The target is a DinB family protein from the Bacteroidota/Chlorobiota group.

Target sequence: MNRPQPDEHAPFYKGYIETVADDVIDELETQAHAFPDFLKALPPEKADYAYAEEKWTLKELLGHIIDTERIMTYRILCISRQDPTPLPGFDENEYVKKSSYLNQDFGKLIEEFGVLRRANLYLFRSLQESELSYRGMANNCTVSVRALLFIIAGHVNHHRRIITERYL

Starting nanobody (VHH), numbered sequentially along the chain: QVQLVESGGGMVQPGGSLRLSCAASGFTVSDRNMSWVRRAPGKGPEWVSYINSSGSTALYADSVKGRFTISRDNAKNTLYLQMNSLKPEDTALYYCARFDEPLPDSIYWGQGTQVTVSS

Co-folded model of the target and the binder:
Amino acid sequence: MNRPQPDEHAPFYKGYIETVADDVIDELETQAHAFPDFLKALPPEKADYAYAEEKWTLKELLGHIIDTERIMTYRILCISRQDPTPLPGFDENEYVKKSSYLNQDFGKLIEEFGVLRRANLYLFRSLQESELSYRGMANNCTVSVRALLFIIAGHVNHHRRIITERYL
Amino acid sequence: QVQLVESGGGMVQPGGSLRLSCAASGFTVSDRNMSWVRRAPGKGPEWVSYINSSGSTALYADSVKGRFTISRDNAKNTLYLQMNSLKPEDTALYYCARFDEPLPDSIYWGQGTQVTVSS
Repeated sequence: MNRPQPDEHAPFYKGYIETVADDVIDELETQAHAFPDFLKALPPEKADYAYAEEKWTLKELLGHIIDTERIMTYRILCISRQDPTPLPGFDENEYVKKSSYLNQDFGKLIEEFGVLRRANLYLFRSLQESELSYRGMANNCTVSVRALLFIIAGHVNHHRRIITERYL
Repeated sequence: QVQLVESGGGMVQPGGSLRLSCAASGFTVSDRNMSWVRRAPGKGPEWVSYINSSGSTALYADSVKGRFTISRDNAKNTLYLQMNSLKPEDTALYYCARFDEPLPDSIYWGQGTQVTVSS
């Protein structure tokens, strides 16, 4: 699959996109198992651990990853259907704060990520080259369907690195 | 409180130059990825330029490459956009923007400064 061109996304998404292999569908499929396996291998006490008082616990961080995939996949759906409606951003901190993620079992959150990704892969694999090139407006940024796929995968890679560096 | 205040806009003839400033408060400019974004009349936002937190990467839209330069002054906590060889299509409201990398939708905007390029 061709990588998104610089004009297919805001420049600050470059850091996510660079972490992703050219075959983004294959990477998204691999993450459906590899990221849950990584999380299951963590010490169980880390689920409620935050590396500083004002930082998220691992439950909250995983909840944020789930929230983000839901939102970014909704953008993929709308833009791939050529819906011209500008799509809003979301306040990631408020979403986690207003959630019940801290009250949920970490194992069930891991399962939720896997189920969510496997469901979304039906949409992702269905996208034709013409649909991948469609652009829309999300959070006041021009973005293509192709770029959104890379952002979803890269956001997981980014947070896996953060977990390894800060939470372990 | 995070605040971004743009200035330096105005009217200029084609071929002219302007330097935009973005004074930041509530955070340190060199700790964040920063951008200039413009909105032309009747159009959506166009990303013009970007600089990463370390300053090692500066990017530009093709429409402005070779004419615009992003920079910052860490002592003054200020982001700049030097705009040379201005064209009528550069007429827009120019915003500076801060991106919080761990949160892909967290973008902070200023109120913007108007640039008008006309004969």

All structures and effects on binding described here are computational predictions, not measurements.

The first trial introduces Ser35Phe into the binder's CDR1, and predicted binding is weaker than for the starting design. The serine only grazes target Pro11 and Phe12, and the variant cannot be placed on the target with confidence. There may be too little room here for an aromatic ring. The starting design remains the running best.

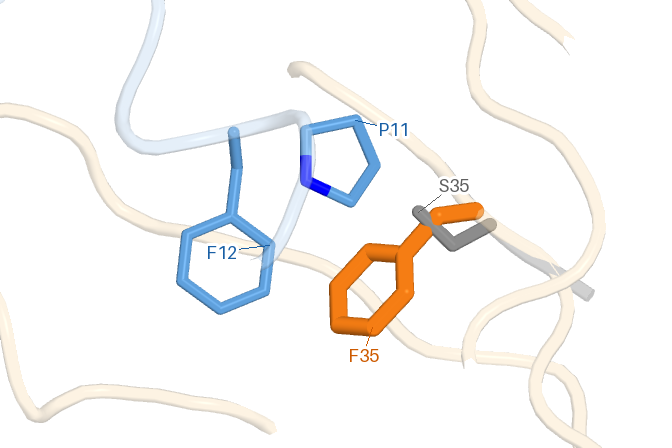
Ser35Phe beside target Pro11 and Phe12, with the old side chain gray, the new one orange and target residues blue. The close-ups each come from a single predicted structure, whose polar contacts are dashed; a bond that most other predictions lack is treated as absent in the text.

The second trial pairs Leu103Thr with Ser106Tyr in CDR3 and gives much weaker predicted binding. In the running best, binder Leu103 lies against target Trp56 and Glu92, while binder Ser106 hydrogen-bonds to that glutamate through both backbone and side chain. The variant has no reliable bound structure. Lost nonpolar surface at 103 or crowding at 106 could each be responsible.

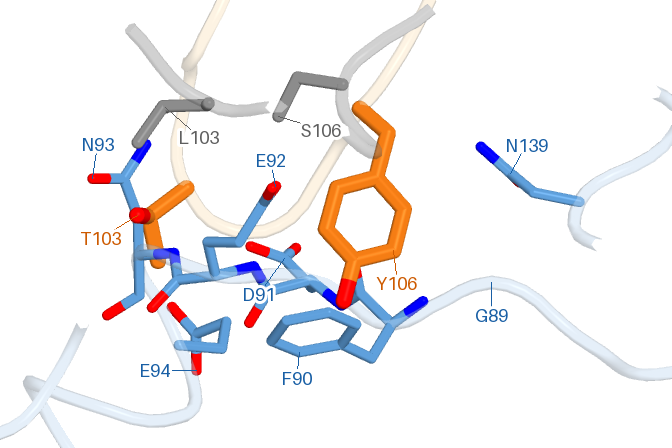
Leu103Thr and Ser106Tyr, overlaid on the earlier design's pose, near target Phe90, Glu92 and Asn139.

With Thr57Asp in CDR2 and Pro104Ile in CDR3, the third trial weakens predicted binding. Binder Thr57 has no persistent contact with the target, whereas Pro104 nestles against target Tyr16, Met72 and His155 and makes a backbone hydrogen bond to Tyr13. Losing the proline is therefore the likelier cause, although the substitutions are not separated and their new contacts are uncertain.

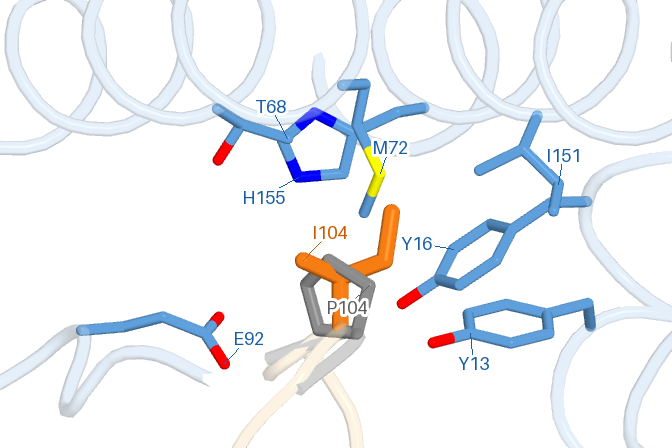
Pro104Ile among target Tyr13, Tyr16, Met72 and His155.

Asp105Thr and Ser106Tyr make up the fourth trial, for which predicted binding is much weaker. Binder Asp105 forms a salt bridge with target Arg75, hydrogen-bonds to the backbone of Phe90, and uses its own backbone to bond with Glu92 and Asn139. No dependable arrangement emerges for the variant. Neutral threonine cannot keep the salt bridge, which plausibly matters, but the tyrosine may contribute too.

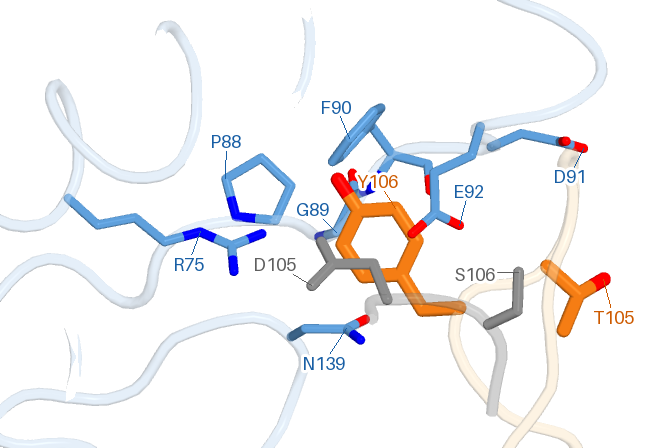
Asp105Thr and Ser106Tyr, overlaid on the earlier design's pose, with target Arg75, Phe90, Glu92 and Asn139.

In the fifth trial, Tyr50Ala in CDR2 leads to weaker predicted binding. The binder's tyrosine rests on Pro11 and Phe12 in a target helix. Where the alanine would sit is unclear, but a methyl group probably cannot cover these nonpolar rings as an aromatic side chain does.

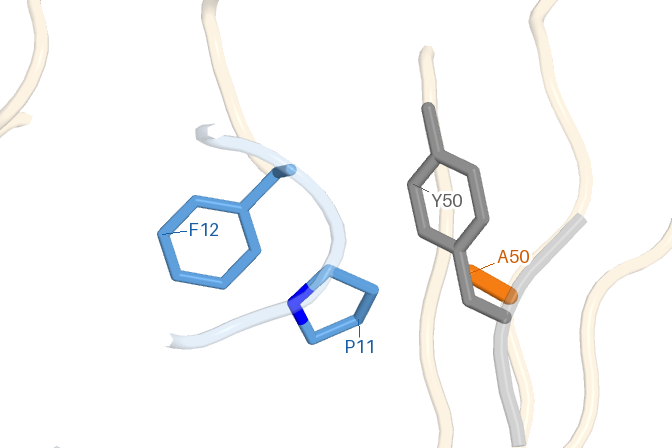
Tyr50Ala next to target Pro11 and Phe12.

The sixth trial combines Leu59Gln in CDR2 with Pro102Met in CDR3, and predicted binding weakens. Binder Leu59 only brushes target Pro11 and Lys14, and the backbone of binder Pro102 hydrogen-bonds to target His159. With no trustworthy placement for the variant, these contacts do not explain the result.

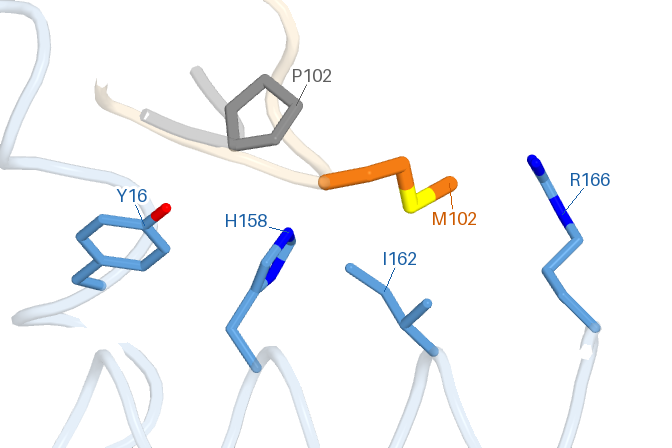
Pro102Met with target Tyr16, His158, Ile162 and Arg166.

Pro104Phe, made alone in the seventh trial, yields weaker predicted binding. The proline's fit against target Tyr16, Met72 and His155 gives way to an ill-defined complex. Like isoleucine earlier, phenylalanine is larger and lacks proline's restraint on the backbone, suggesting that this site suits a compact residue that holds the loop's shape.

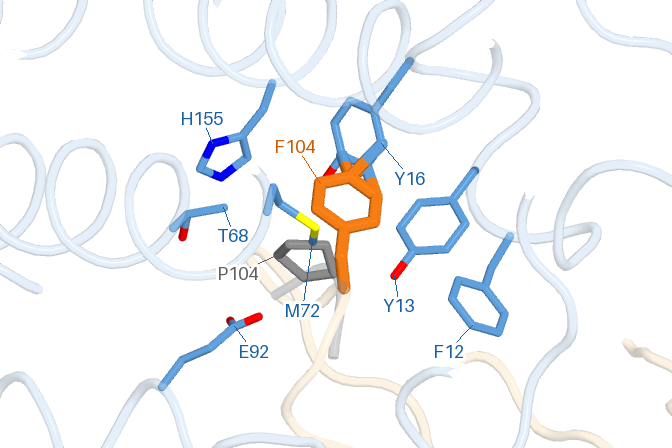
Pro104Phe among target Tyr13, Tyr16, Met72 and His155.

The eighth trial makes Pro104His and Ile107Asn in CDR3, and predicted binding is again weaker. Besides removing the proline, it puts a polar amide where binder Ile107 meets target Phe12. Either substitution could spoil nonpolar packing, but the variant's position is too uncertain to tell which does.

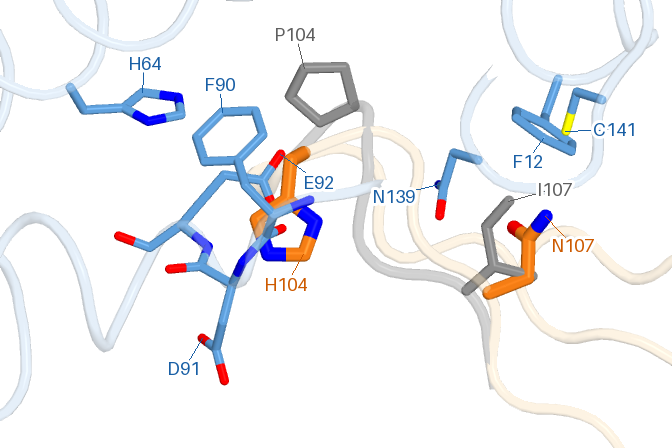
Pro104His and Ile107Asn, overlaid on the earlier design's pose, with target Phe12, His64, Glu92 and Asn139.

For Leu103Tyr with Asp105Tyr, the ninth trial, predicted binding is far weaker. Bulky rings replace both the leucine beside target Trp56 and the aspartate paired with target Arg75, and no convincing complex results. As in the fourth trial, a large decline accompanies loss of the charge at binder position 105, though neither trial isolates it.

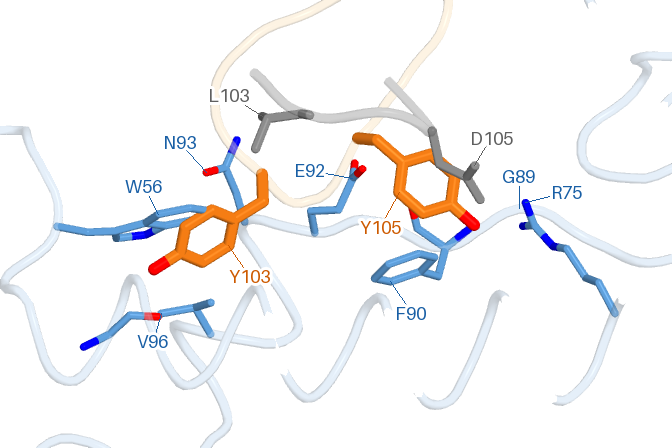
Leu103Tyr and Asp105Tyr, overlaid on the earlier design's pose, near target Trp56, Arg75, Phe90 and Glu92.

The tenth trial joins Ser35Phe to Ile107Tyr, with weaker predicted binding as the result. Both original binder residues lie near target Phe12, so added rings might crowd it, although the new contacts cannot be assigned. Because Ser35Phe is unfavorable alone, the effect of the tyrosine remains open.

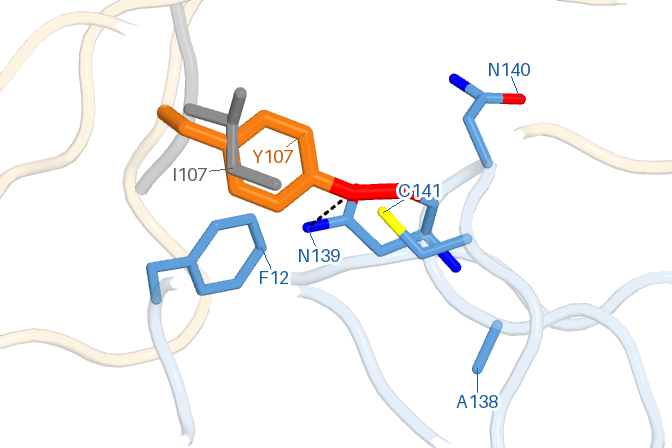
Ile107Tyr with target Phe12, Asn139, Asn140 and Cys141.

In the eleventh trial, Phe99Ile and Leu103Gly in CDR3 make predicted binding weaker. Binder Phe99 presses against target Phe12, and glycine at 103 leaves no side chain to meet target Trp56 and Glu92. Reduced packing or a looser loop may explain why the variant has no well-defined position. The starting design is still the running best.

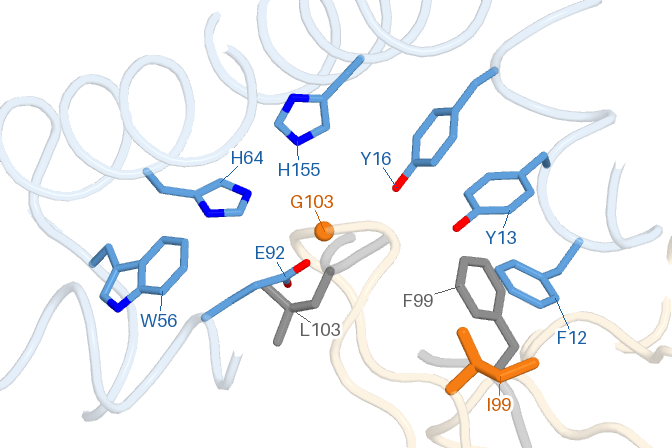
Phe99Ile and Leu103Gly with target Phe12, Trp56, His64 and Glu92.

The twelfth trial makes Pro102Asp alone, and predicted binding is stronger. The binder's aspartate keeps the backbone hydrogen bond to target His159, adds another to His64, and hydrogen-bonds to His158 through its side chain. A short polar group appears to suit this histidine-rich surface, offering a partner that neither the proline nor the earlier methionine readily supplies. This variant becomes the running best.

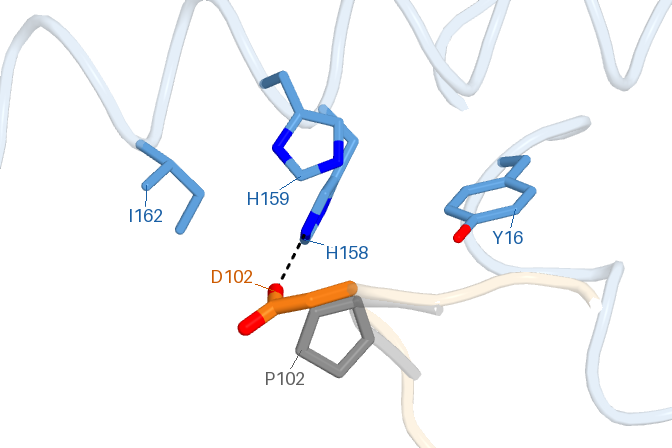
Pro102Asp beside target Tyr16, His158, His159 and Ile162.

Adding Tyr50Trp and Leu103Ser to that design in the thirteenth trial leaves predicted binding much weaker. In the running best, binder Tyr50 covers target Pro11 and Phe12, and binder Leu103 touches target Trp56, His64 and Glu92. The variant's contacts are unresolved. Serine probably gives up much of the leucine's packing, and tryptophan may fit poorly in the tyrosine's place. Neither substitution is kept.

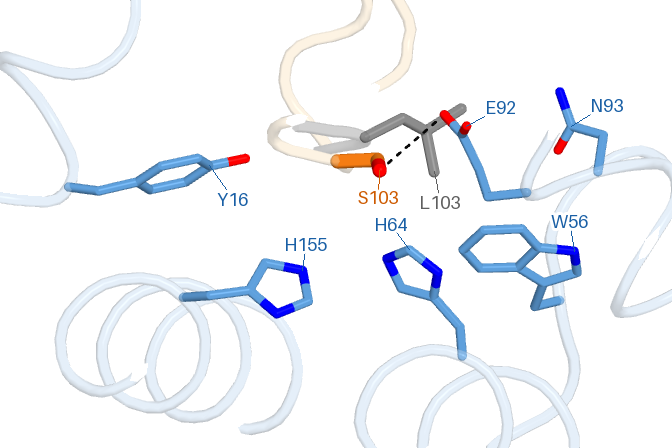
Leu103Ser among target Tyr16, Trp56, His64 and Glu92.

The fourteenth trial brings Arg32Tyr and Asn33Gly into CDR1, and predicted binding becomes much stronger. Neither position makes lasting contact with the target before or after. Elsewhere, binder Leu59 settles against target Pro11, and binder Asp102 loses its backbone bond to target His64. These shifts do not account for so large a gain. An indirect effect on loop shape is possible, but neither substitution can be credited alone. Both join Pro102Asp in the running best.

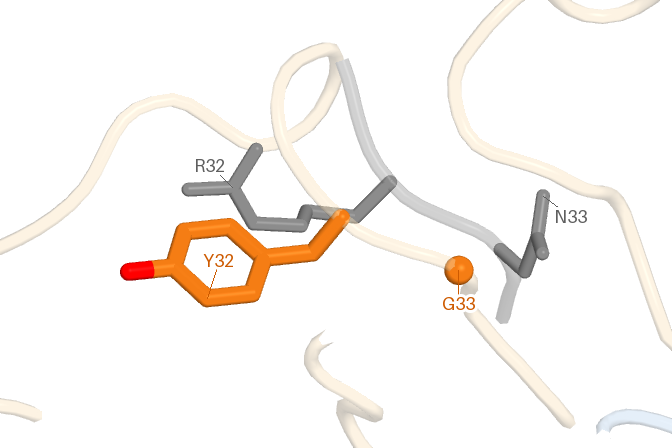
Arg32Tyr and Asn33Gly, with no target residue near enough to be drawn.

With Phe99His and Asp102Asn in the fifteenth trial, predicted binding is stronger than for the running best. Binder His99 lies against target Phe12 as the phenylalanine does, and binder Asn102 retains the side-chain bond to target His158 and the backbone bond to His159. These bonds thus appear not to need a negative charge. The unchanged contacts reveal neither why the pair helps nor which member matters. Both substitutions are carried forward.

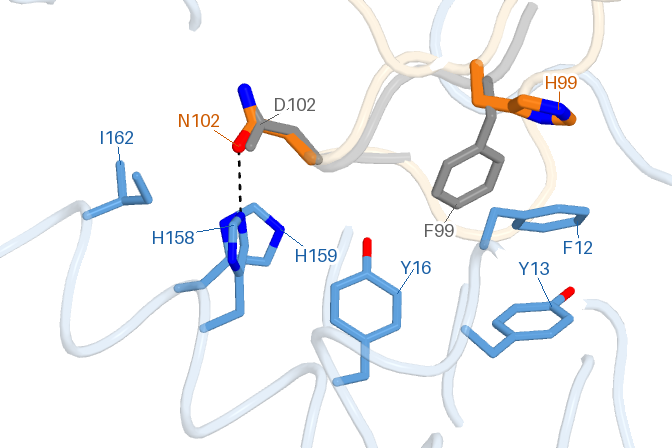
Phe99His and Asp102Asn with target Phe12, Tyr16, His158 and His159.

The best design overall differs from the start by Arg32Tyr, Asn33Gly, Phe99His and Pro102Asn. Its predicted binding is much stronger than that of the starting design, and its interface is modelled with confidence.

Final nanobody sequence: QVQLVESGGGMVQPGGSLRLSCAASGFTVSDYGMSWVRRAPGKGPEWVSYINSSGSTALYADSVKGRFTISRDNAKNTLYLQMNSLKPEDTALYYCARHDENLPDSIYWGQGTQVTVSS

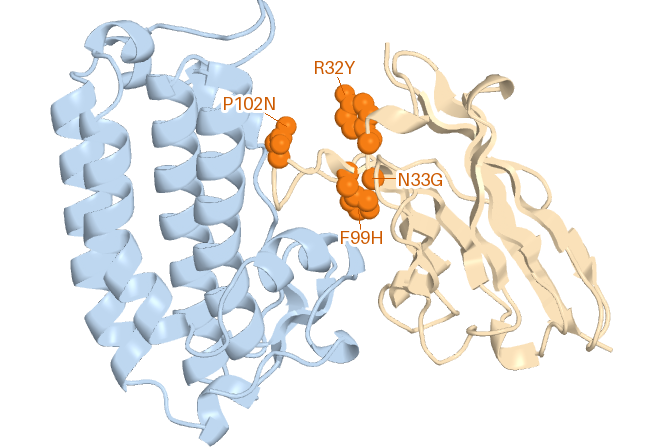
The whole final complex, with the target pale blue, the binder pale orange and side chains that differ from the start as orange spheres.

Against this target, the predictions favor a binder that surrounds target Pro11 and Phe12 with rings and nonpolar side chains. Framework Trp47, CDR2 Tyr50 and Leu59, and CDR3 His99 and Ile107 provide that cover, while framework Pro45 and Trp47 also reach target Asn140.

In the middle of CDR3, they favor a short hydrogen-bonding residue, asparagine or aspartate, at 102 for target His158, and leucine at 103 against target Trp56, His64 and Glu92. Proline at 104 fits against target Tyr16, Met72 and His155, aspartate at 105 pairs with target Arg75, and a small serine at 106 offers its backbone to target Glu92. Away from the contact surface, binder Tyr32 and Gly33 are favored together.

The predictions argue against a bulky ring at binder position 35, trimming Tyr50 to alanine, and larger residues in place of Pro104. On the evidence of paired substitutions only, they also disfavor replacing Leu103, removing the charge of Asp105, and putting tyrosine at 106.